# Antibody Fv design against a Lachnospiraceae RNA-binding protein

An arginine at the end of a target helix sits at the centre of this site, touched by both CDR-H1 and CDR-H3 of the starting antibody. The target is an RNA-binding protein from a Lachnospiraceae bacterium, possibly a single domain of it.

Target sequence: MKGEFAGSVSGHDKGRIYVIIEEHEDSVMLCDGKHRTLDRLKKKNRKHVQIVKRHIFNEVIIEKLSGGEEVTDEEIKRAIRLYCRERGNDSILKGDRTGSN

Starting Fv: VH: QVQLVQSGAEVKKPGASVKVSCKASGYNLLDDVMNWVRQAPGQGLEWMGWISAHYDIANYAQKVQGRVTMTADTSTSTAYMDLRSLRSDDTAVYYCARLNFYFDEDDEDDVDVWGQGTTVTVSS VL: DIVMTQTPLSLSVTPGQPASISCKSSQSLEDPILNLQLYWYLQKPGQPPQLLIYEASNRYSGVPDRFSGSGSGTDFTLKISRVEAEDVGIYYCMQALQRPLTFGQGTKVEIK

The two are predicted to dock like this:
């Protein structure tokens, strides 16, 4: 799905995390906001990525991409960074709100 | 350069509260989470929790759940850790830290940075 | 919680000699997507911890090449090829695979 995180499992970029920008039958178009920006997407075979379960840190990106809104490279970098800090933790969805900001 | 500067040492009595500040420079608090780690005298490091200013949420270690609140003020670039109902075993050095778990050698933002620490002493 | 166990807890080393520290996790630190989530820190006297090795085997920026990390699964090792006086302090391994983040007990390295 557009906006989901994908980890490369093969090649020179093994271990890199991306956001899926476009999906095709046998490939995905990827962006990490720095090595592969929105104007220089990386194409990978679906077999060479591990797609991550839906996560709160990419919900805004998923909504923007499905609604045809533009995302920025900076938003994508931030989403990947925050995912890598707290990956796999869905307790944020039912969160301990801080009342900050 | 990324720097984290913490508030000064505190002496408290049991049952009081302490609020430690951590002023960040060299990056935007919205761009990363802030971790809090403490170290009792002569003891190892204990993770207390973290806060995401971007999502306005925090997660706390079970040992301090219910007694701690972590907040962030993006206008002053300052994170806070408020620990309530202090006990003598809360005596520790408290660190804020930007911990990085996804390194990219070509990225200038690939930093691991700790504040200088804040000594909190809880004694009667 | 993932328990991190370091051995030894204390090490007294003649300057110029090697040192080796073991860290064992209660479960695998391998992730299907990310690199190994094992980190080594040095805490010198009176200082905050500083990162030495990230993702099990990579030296952090500015760390001398006498430090090296290795291991996979549950078994990890930090090696110092030639211990120097500035290497004195407490060494911690830490896992970042899942919350809570957990540290080993620490290994105190001293010069004898």
């Amino acid at each position: 799905m557009k906006g989901e995180f994908a980890g490369s499992v093969s090649g020179h970029d093994k271990g890199r995390i991306y956001v899926i920008i476009e999906e095709h039958e046998d490939s995905v178009m990827l962006c990490d906001g720095k090595h592969r920006t929105l104007d220089r997407l990386k194409k990978k075979n679906r077999k060479h990525v591990q797609i991550v379960k839906r996560h709160i840190f990419n919900e805004v990106i998923i909504e923007k991409l499905s609604g045809g809104e533009e995302v920025t490279d900076e938003e994508i970098k931030r989403a990947i960074r925050l995912y890598c800090r707290e990956r796999g933790n869905d307790s944020i969805l039912k969160g301990d709100r801080t009342g900050s900001n | 350069q990324v720097q984290l500067v913490q508030s000064g040492a505190e002496v408290k009595k049991p049952g009081a509260s302490v609020k430690v500040s951590c002023k960040a420079s060299g990056y935007n608090l919205l761009d990363d989470v802030m971790n809090w780690v403490r170290q009792a005298p002569g003891q190892g490091l204990e993770w207390m929790g973290w806060i995401s200013a971007h999502y306005d949420i925090a997660n706390y270690a079970q040992k301090v759940q219910g007694r701690v609140t972590m907040t962030a003020d993006t206008s002053t670039s300052t994170a806070y850790m408020d620990l309530r109902s202090l006990r003598s075993d809360d005596t520790a050095v408290y660190y804020c830290a930007r911990l990085n778990f996804y390194f990219d050698e070509d990225d200038e933002d690939d930093v691991d940075v700790w504040g200088q620490g804040t000594t909190v002493t809880v004694s009667s | 919680d993932i328990v991190m166990t370091q051995t030894p807890l204390s090490l007294s080393v003649t300057p110029g000699q090697p040192a080796s520290i073991s860290c064992k996790s209660s479960q695998s630190l391998e992730d299907p997507i990310l690199n190994l989530q094992l980190y080594w820190y040095l805490q010198k006297p009176g200082q905050p911890p500083q990162l030495l090795i990230y993702e099990a085997s990579n030296r952090y920026s500015g760390v001398p090449d006498r430090f090296s990390g290795s291991g996979s699964g549950t078994d990890f090792t930090l090696k110092i090829s030639r211990v120097e006086a500035e290497d004195v302090g407490i060494y911690y391994c830490m896992q970042a695979l899942q919350r809570p983040l957990t540290f080993g007990q620490g290994t105190k390295v001293e010069i004898k």

That arginine is Arg85, and its basic neighbours include Arg78, Arg81 and Arg87. Numbering runs sequentially along each chain, not by an antibody scheme. Each candidate is made from, and compared with, the best design so far, called the parent. All structures and outcomes are model predictions, so experiments might show something different.

Candidate 1. The light-chain L34F variant is predicted to bind more strongly than the starting design. The CDR-L1 leucine rests on target Ile17 and Arg87. Phenylalanine keeps both and also reaches Tyr83 and Cys84, so the larger ring probably fills this partly hydrophobic surface better. This candidate becomes the parent.

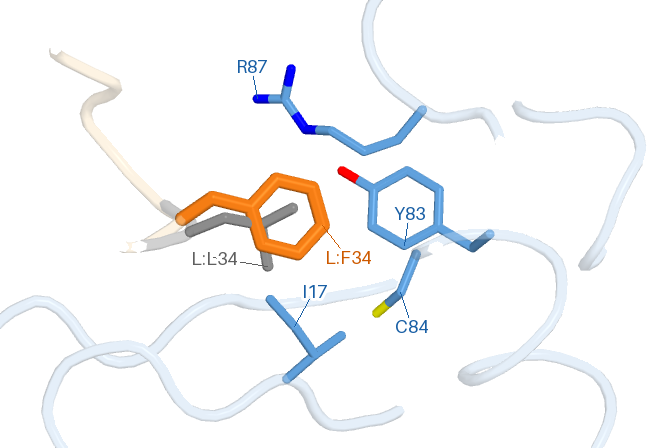
Light-chain L34F beside target Ile17, Tyr83, Cys84 and Arg87, with the old side chain gray, the new one orange and target residues blue. Only one of the repeated predictions is pictured each time, with dashes for its possible hydrogen bonds; some don't hold up in repeat predictions, and the text doesn't count them.

Candidate 2. Once heavy-chain H54F and Y102D are introduced, the predicted interaction weakens. In CDR-H2, Phe54 keeps the histidine's contact with target Arg78 but loses Leu82. In CDR-H3, Tyr102 lies against target Arg16, Ile17 and Cys84 and hydrogen-bonds to the Ile17 backbone, whereas the short, charged aspartate reaches only Cys84. Either loss could matter, and the parent stays.

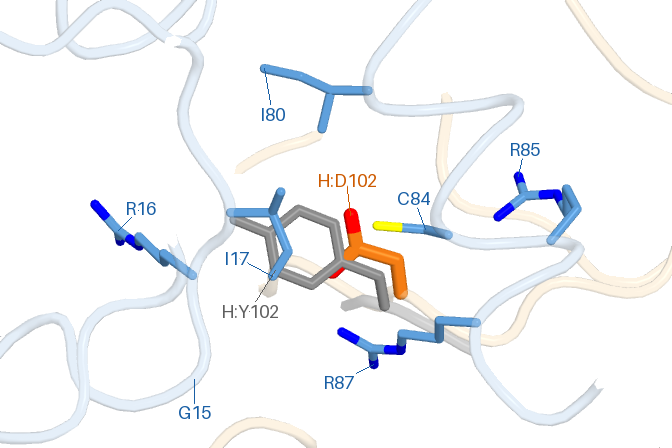
Heavy-chain Y102D with target Arg16, Ile17, Ile80 and Cys84.

Candidate 3. At first look, heavy-chain L30R seems binding-neutral in the model. The backbone of this CDR-H1 leucine hydrogen-bonds to target Arg78, which the new arginine only grazes. That bond appears dispensable, and the parent is unchanged.

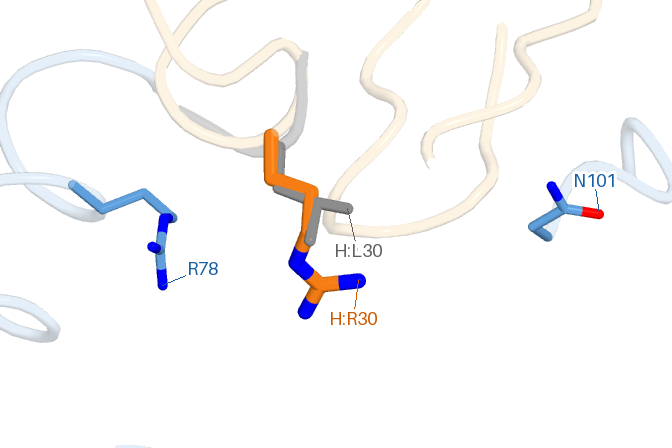
Heavy-chain L30R with target Arg78 and Asn101.

Candidate 4. Versus the parent, the variant with heavy-chain L30R and H54I plus light-chain P32F and N35R is predicted to be the stronger binder. In CDR-L1, Phe32 extends the proline's contact with target Gln50 to Val52 and Tyr83. Light-chain Arg35 hydrogen-bonds to the backbone of target Gly15, which asparagine hardly reached. Heavy-chain Ile54 keeps target Arg78 but loses Leu82, and heavy-chain Arg30 again only brushes Arg78.

The new light-chain contacts are a plausible cause, but the antibody also shifts on the target, and no single mutation can take the credit. All four carry forward.

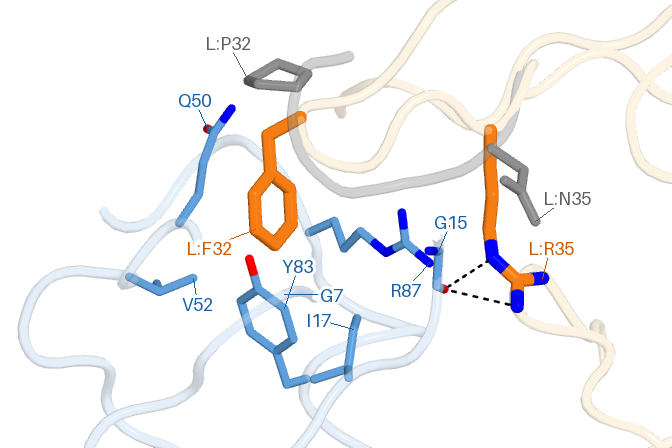
Light-chain P32F and N35R with target Gly15, Gln50, Val52 and Tyr83.

Candidate 5. The heavy-chain Y55F and F101N form is predicted to grip the target more tightly. Phe55 adds target Ile56 to the tyrosine's hydrophobic contacts with Phe57 and Leu82. In CDR-H3, Phe101 lay against target Arg85 and made a backbone hydrogen bond to Arg87. Asn101 instead packs against Cys84 and hydrogen-bonds to its backbone and to Arg85, a sensible fit for an amide at a helix end. Heavy-chain Asn59 also gains a hydrogen bond to target Glu86. The pair is kept in the new parent.

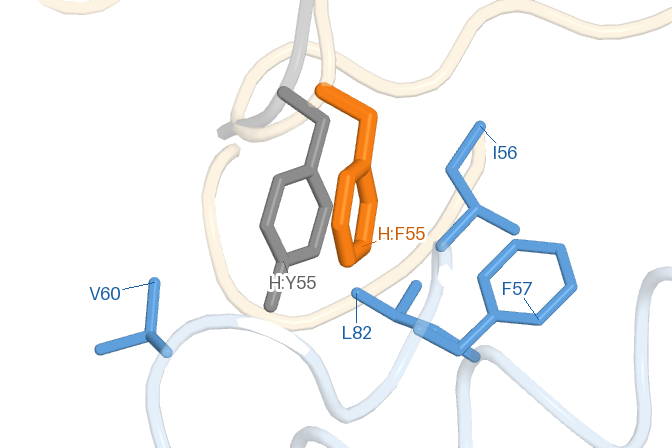
Heavy-chain Y55F with target Ile56, Phe57, Val60 and Leu82.

Candidate 6. The variant with heavy-chain F55L, N59K, Y102F and D109Y is expected to bind far more weakly than the parent. The model cannot place it reliably, so only the old contacts offer clues. The mutations shrink the side chain on the target's Ile56, Phe57 and Leu82 patch, replace Glu86's hydrogen-bond partner, remove the tyrosine hydroxyl near Ile17, and eliminate salt bridges to Lys34 and Arg81. None is retained.

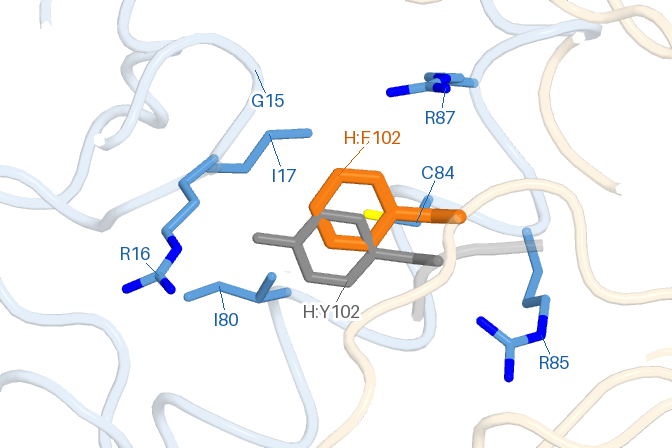
Heavy-chain Y102F with target Arg16, Ile17, Ile80 and Cys84.

Candidate 7. Once heavy-chain R30E, F55Y and Y102D and light-chain R35S are introduced, the modelled interaction weakens sharply. Heavy-chain Glu30 replaces a like-charge encounter with target Arg78 by a backbone hydrogen bond, and heavy-chain Tyr55 trades target Ile56 for a bond to the Phe57 backbone. Heavy-chain Asp102 forms a salt bridge with target Arg87 but gives up Arg16, Ile17 and Ile80. Light-chain Ser35 loses the bond to target Gly15, and the binding position shifts. Better charge matching apparently cannot offset these losses, so the parent stays.

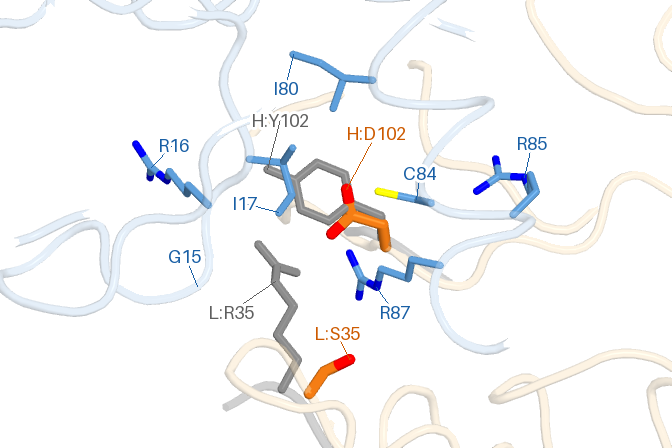
Heavy-chain Y102D and light-chain R35S with target Gly15, Ile17, Cys84 and Arg87.

Candidate 8. Taken alone, heavy-chain F55Y seems to leave predicted binding about level. Tyrosine loses target Ile56 but still covers Phe57 and Leu82, so either ring appears to serve. This suggests that F101N contributed more to candidate 5. The parent keeps phenylalanine.

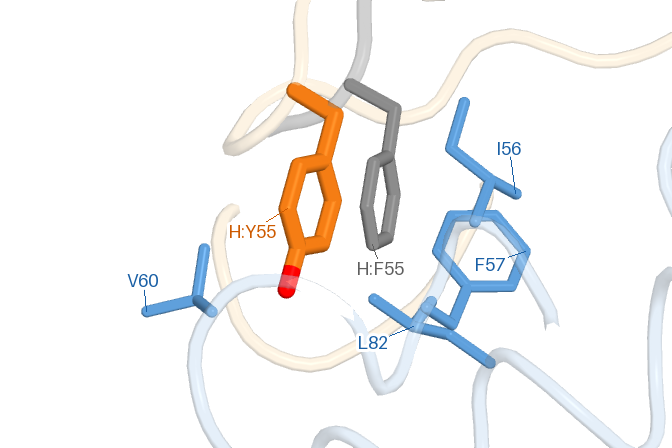
Heavy-chain F55Y with target Ile56, Phe57, Val60 and Leu82.

Candidate 9. Versus the parent, the variant with heavy-chain D32M, W50R and E108F and light-chain Q98Y is predicted to be a much weaker binder. No dependable complex emerges. In the parent, heavy-chain Asp32 forms a salt bridge with target Arg85, heavy-chain Trp50 lies against target Glu86, and light-chain Gln98 touches target Gly88. Heavy-chain Glu108 has no stable partner. Removing two acids and adding an arginine may suit this basic site poorly. The candidate is dropped.

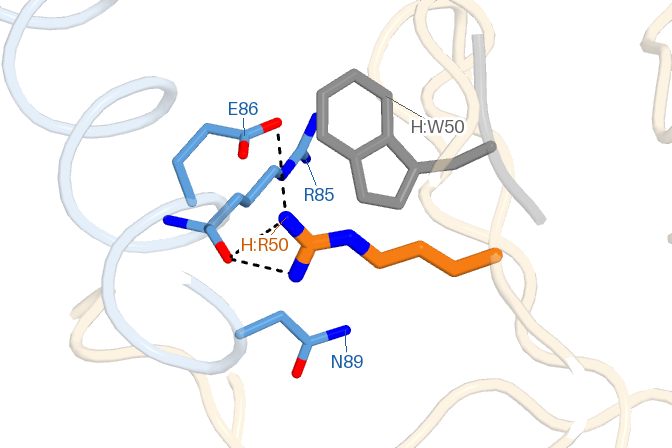
Heavy-chain W50R with target Arg85, Glu86 and Asn89.

Candidate 10. The heavy-chain V33L form is expected to grip the target less tightly. The CDR-H1 valine touches only target Arg85, while leucine also reaches Leu82 and Glu86. However, heavy-chain Asn101 loses its packing on target Cys84 and its bond to Arg85, and heavy-chain Asn59 loses its bond to target Glu86. The extra bulk probably disturbs these polar contacts, and valine stays.

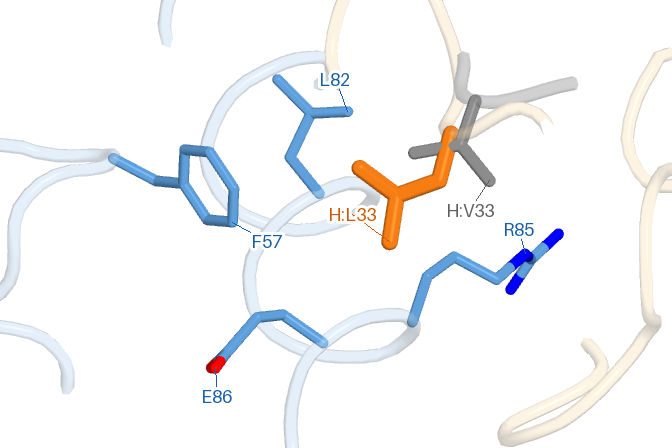
Heavy-chain V33L with target Phe57, Leu82, Arg85 and Glu86.

Candidate 11. The variant with heavy-chain D32L, I54L, N101P and E105P is predicted to show far weaker binding than the parent. Its placement is too uncertain to read contacts from. Leu32 cannot form the salt bridge to target Arg85, and Pro101 lacks the amide that bonded to Cys84 and Arg85. Heavy-chain Ile54 had rested on target Arg78, while heavy-chain Glu105 only skimmed target Arg16 and His35. Two prolines may also distort CDR-H3. The parent stands.

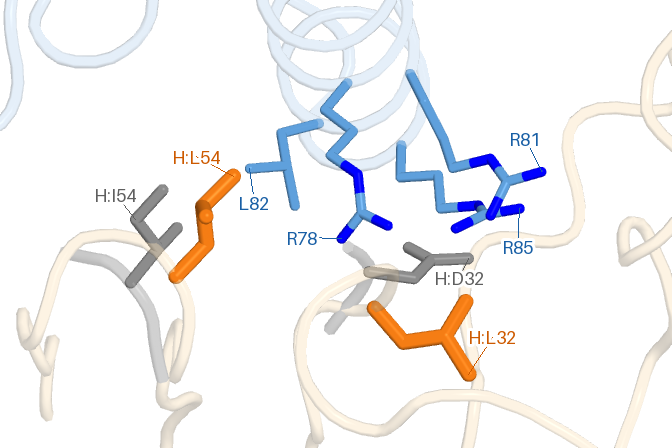
Heavy-chain D32L and I54L with target Arg78, Arg81, Leu82 and Arg85.

Candidate 12. Once heavy-chain D32L and F55L and light-chain A96S and R99Y are introduced, the computed interaction weakens greatly. The model settles on no trustworthy arrangement. The mutations remove the acid facing target Arg85, the ring on the Phe57 patch and the CDR-L3 arginine paired with Glu86. Light-chain Ala96 had no consistent contact. Losing two salt bridges is a plausible cause, and nothing carries forward.

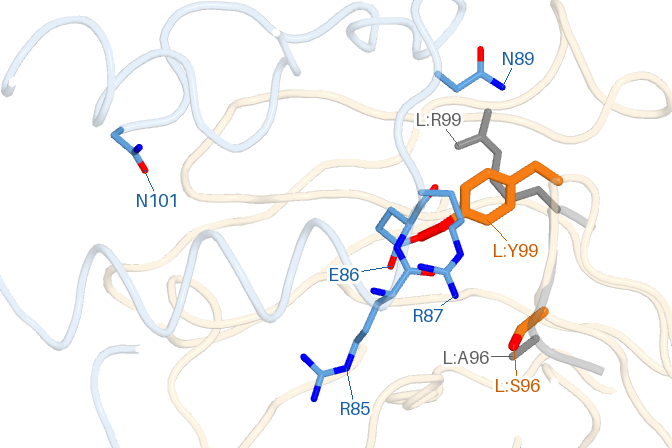
Light-chain R99Y and A96S with target Arg85, Glu86, Arg87 and Asn89.

Candidate 13. At first look, heavy-chain D104N with light-chain F34L, L97G and R99N seems to hurt predicted binding badly. There is no reliable structure to inspect. In the parent, heavy-chain Asp104 pairs with target Arg16 and Lys34 and hydrogen-bonds to His35, and light-chain Arg99 pairs with target Glu86. Neutral asparagines cannot make those salt bridges. Light-chain Phe34, by now lying on target Val9 and Lys14, also shrinks, as does light-chain Leu97 at the fringe of target Arg87 and Gly88. The parent stays.

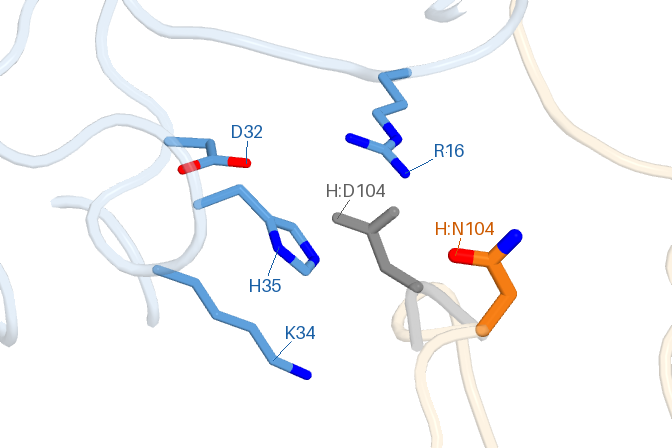
Heavy-chain D104N with target Arg16, Asp32, Lys34 and His35.

Candidate 14. Versus the parent, the heavy-chain N101F and Y102D variant is computed to be the weaker binder by a wide margin. Phe101 exchanges the asparagine's hydrogen bonds to target Cys84 and Arg85 for packing on Arg85 and Arg87 and a backbone bond to Arg87. Asp102 gains a salt bridge to Arg85 but abandons Arg16, Ile17 and Ile80. An ion pair again seems a poor substitute for the tyrosine's broad contact, and neither mutation is kept.

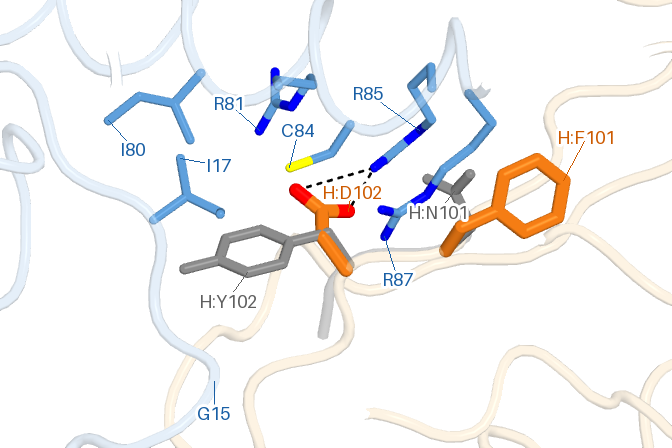
Heavy-chain Y102D and N101F with target Ile17, Ile80, Cys84, Arg85 and Arg87.

Candidate 15. The form with heavy-chain Y102D and light-chain F32P is modelled to grip the target far less tightly. Of the tyrosine's target partners, heavy-chain Asp102 keeps only Cys84. Light-chain Pro32 loses target Val52 and Tyr83 and scarcely reaches Gln50. The antibody shifts, probably because two aromatic anchors go at once. The parent is retained.

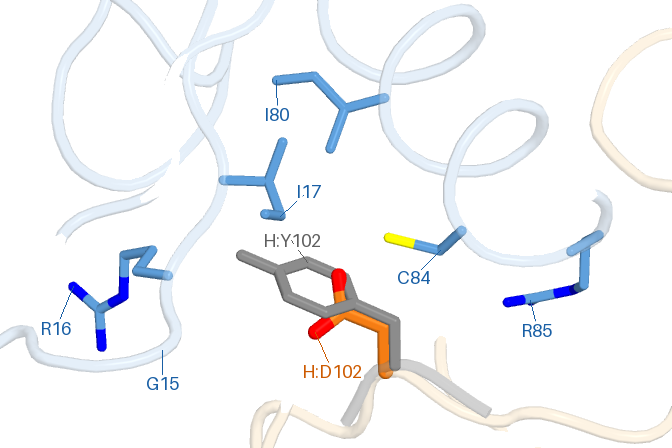
Heavy-chain Y102D with target Arg16, Ile17, Ile80 and Cys84.

Candidate 16. The variant with heavy-chain R30L, I54L, F55P and N101F is expected to bind on par with the parent. Leu30 and Leu54 each make a backbone hydrogen bond to target Arg78, and the like-charge encounter there disappears. Pro55 keeps target Ile56 and Phe57 but loses Leu82, while Phe101 swaps the asparagine's bonds for contacts with target Arg85 and Arg87. Gains and losses may cancel, and the parent stays. Since N101F is tolerated here, Y102D looks the likelier problem in candidate 14.

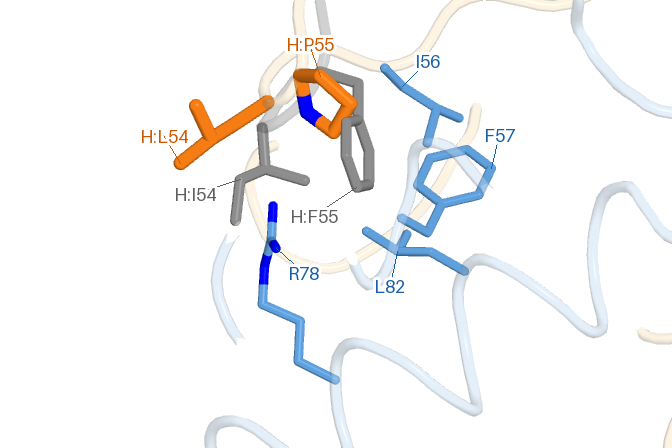
Heavy-chain F55P and I54L with target Ile56, Phe57, Arg78 and Leu82.

The best design overall is candidate 5, which has a confidently modelled interface and is predicted to bind far better than the start. It carries heavy-chain L30R, H54I, Y55F and F101N and light-chain P32F, L34F and N35R.

Final Fv: VH: QVQLVQSGAEVKKPGASVKVSCKASGYNLRDDVMNWVRQAPGQGLEWMGWISAIFDIANYAQKVQGRVTMTADTSTSTAYMDLRSLRSDDTAVYYCARLNNYFDEDDEDDVDVWGQGTTVTVSS VL: DIVMTQTPLSLSVTPGQPASISCKSSQSLEDFIFRLQLYWYLQKPGQPPQLLIYEASNRYSGVPDRFSGSGSGTDFTLKISRVEAEDVGIYYCMQALQRPLTFGQGTKVEIK

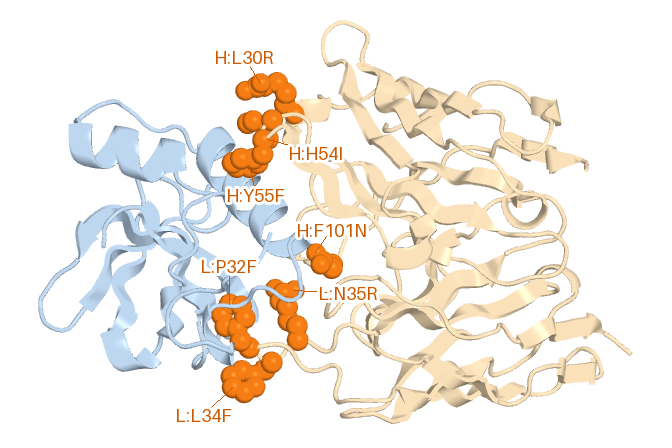
The final complex, with the target pale blue, the binder pale orange and side chains that differ from the start as orange spheres.

The predictions favor aromatic anchors surrounded by matched charges. Heavy-chain Tyr102 covers target Arg16, Ile17, Ile80 and Cys84, and every candidate with aspartate there does worse, though always alongside other mutations. Phenylalanine is favored at light-chain 34, and probably at light-chain 32 against target Val52 and Tyr83. Heavy-chain 55 accepts phenylalanine or tyrosine on the target's Phe57 and Leu82 patch.

Around target Arg85, the models favor a small valine at heavy-chain 33 and, less certainly, asparagine at heavy-chain 101. Heavy-chain Asp31, Asp32, Asp104 and Asp109 meet the target's basic residues, light-chain Asp31 meets target Arg87, and light-chain Arg99 meets target Glu86. The evidence for keeping these charges comes from modelled contacts and combined mutations only. The predictions argue against removing salt bridges, adding bulk at heavy-chain 33, or trading the ring at heavy-chain 102 for an acid simply because the target is basic.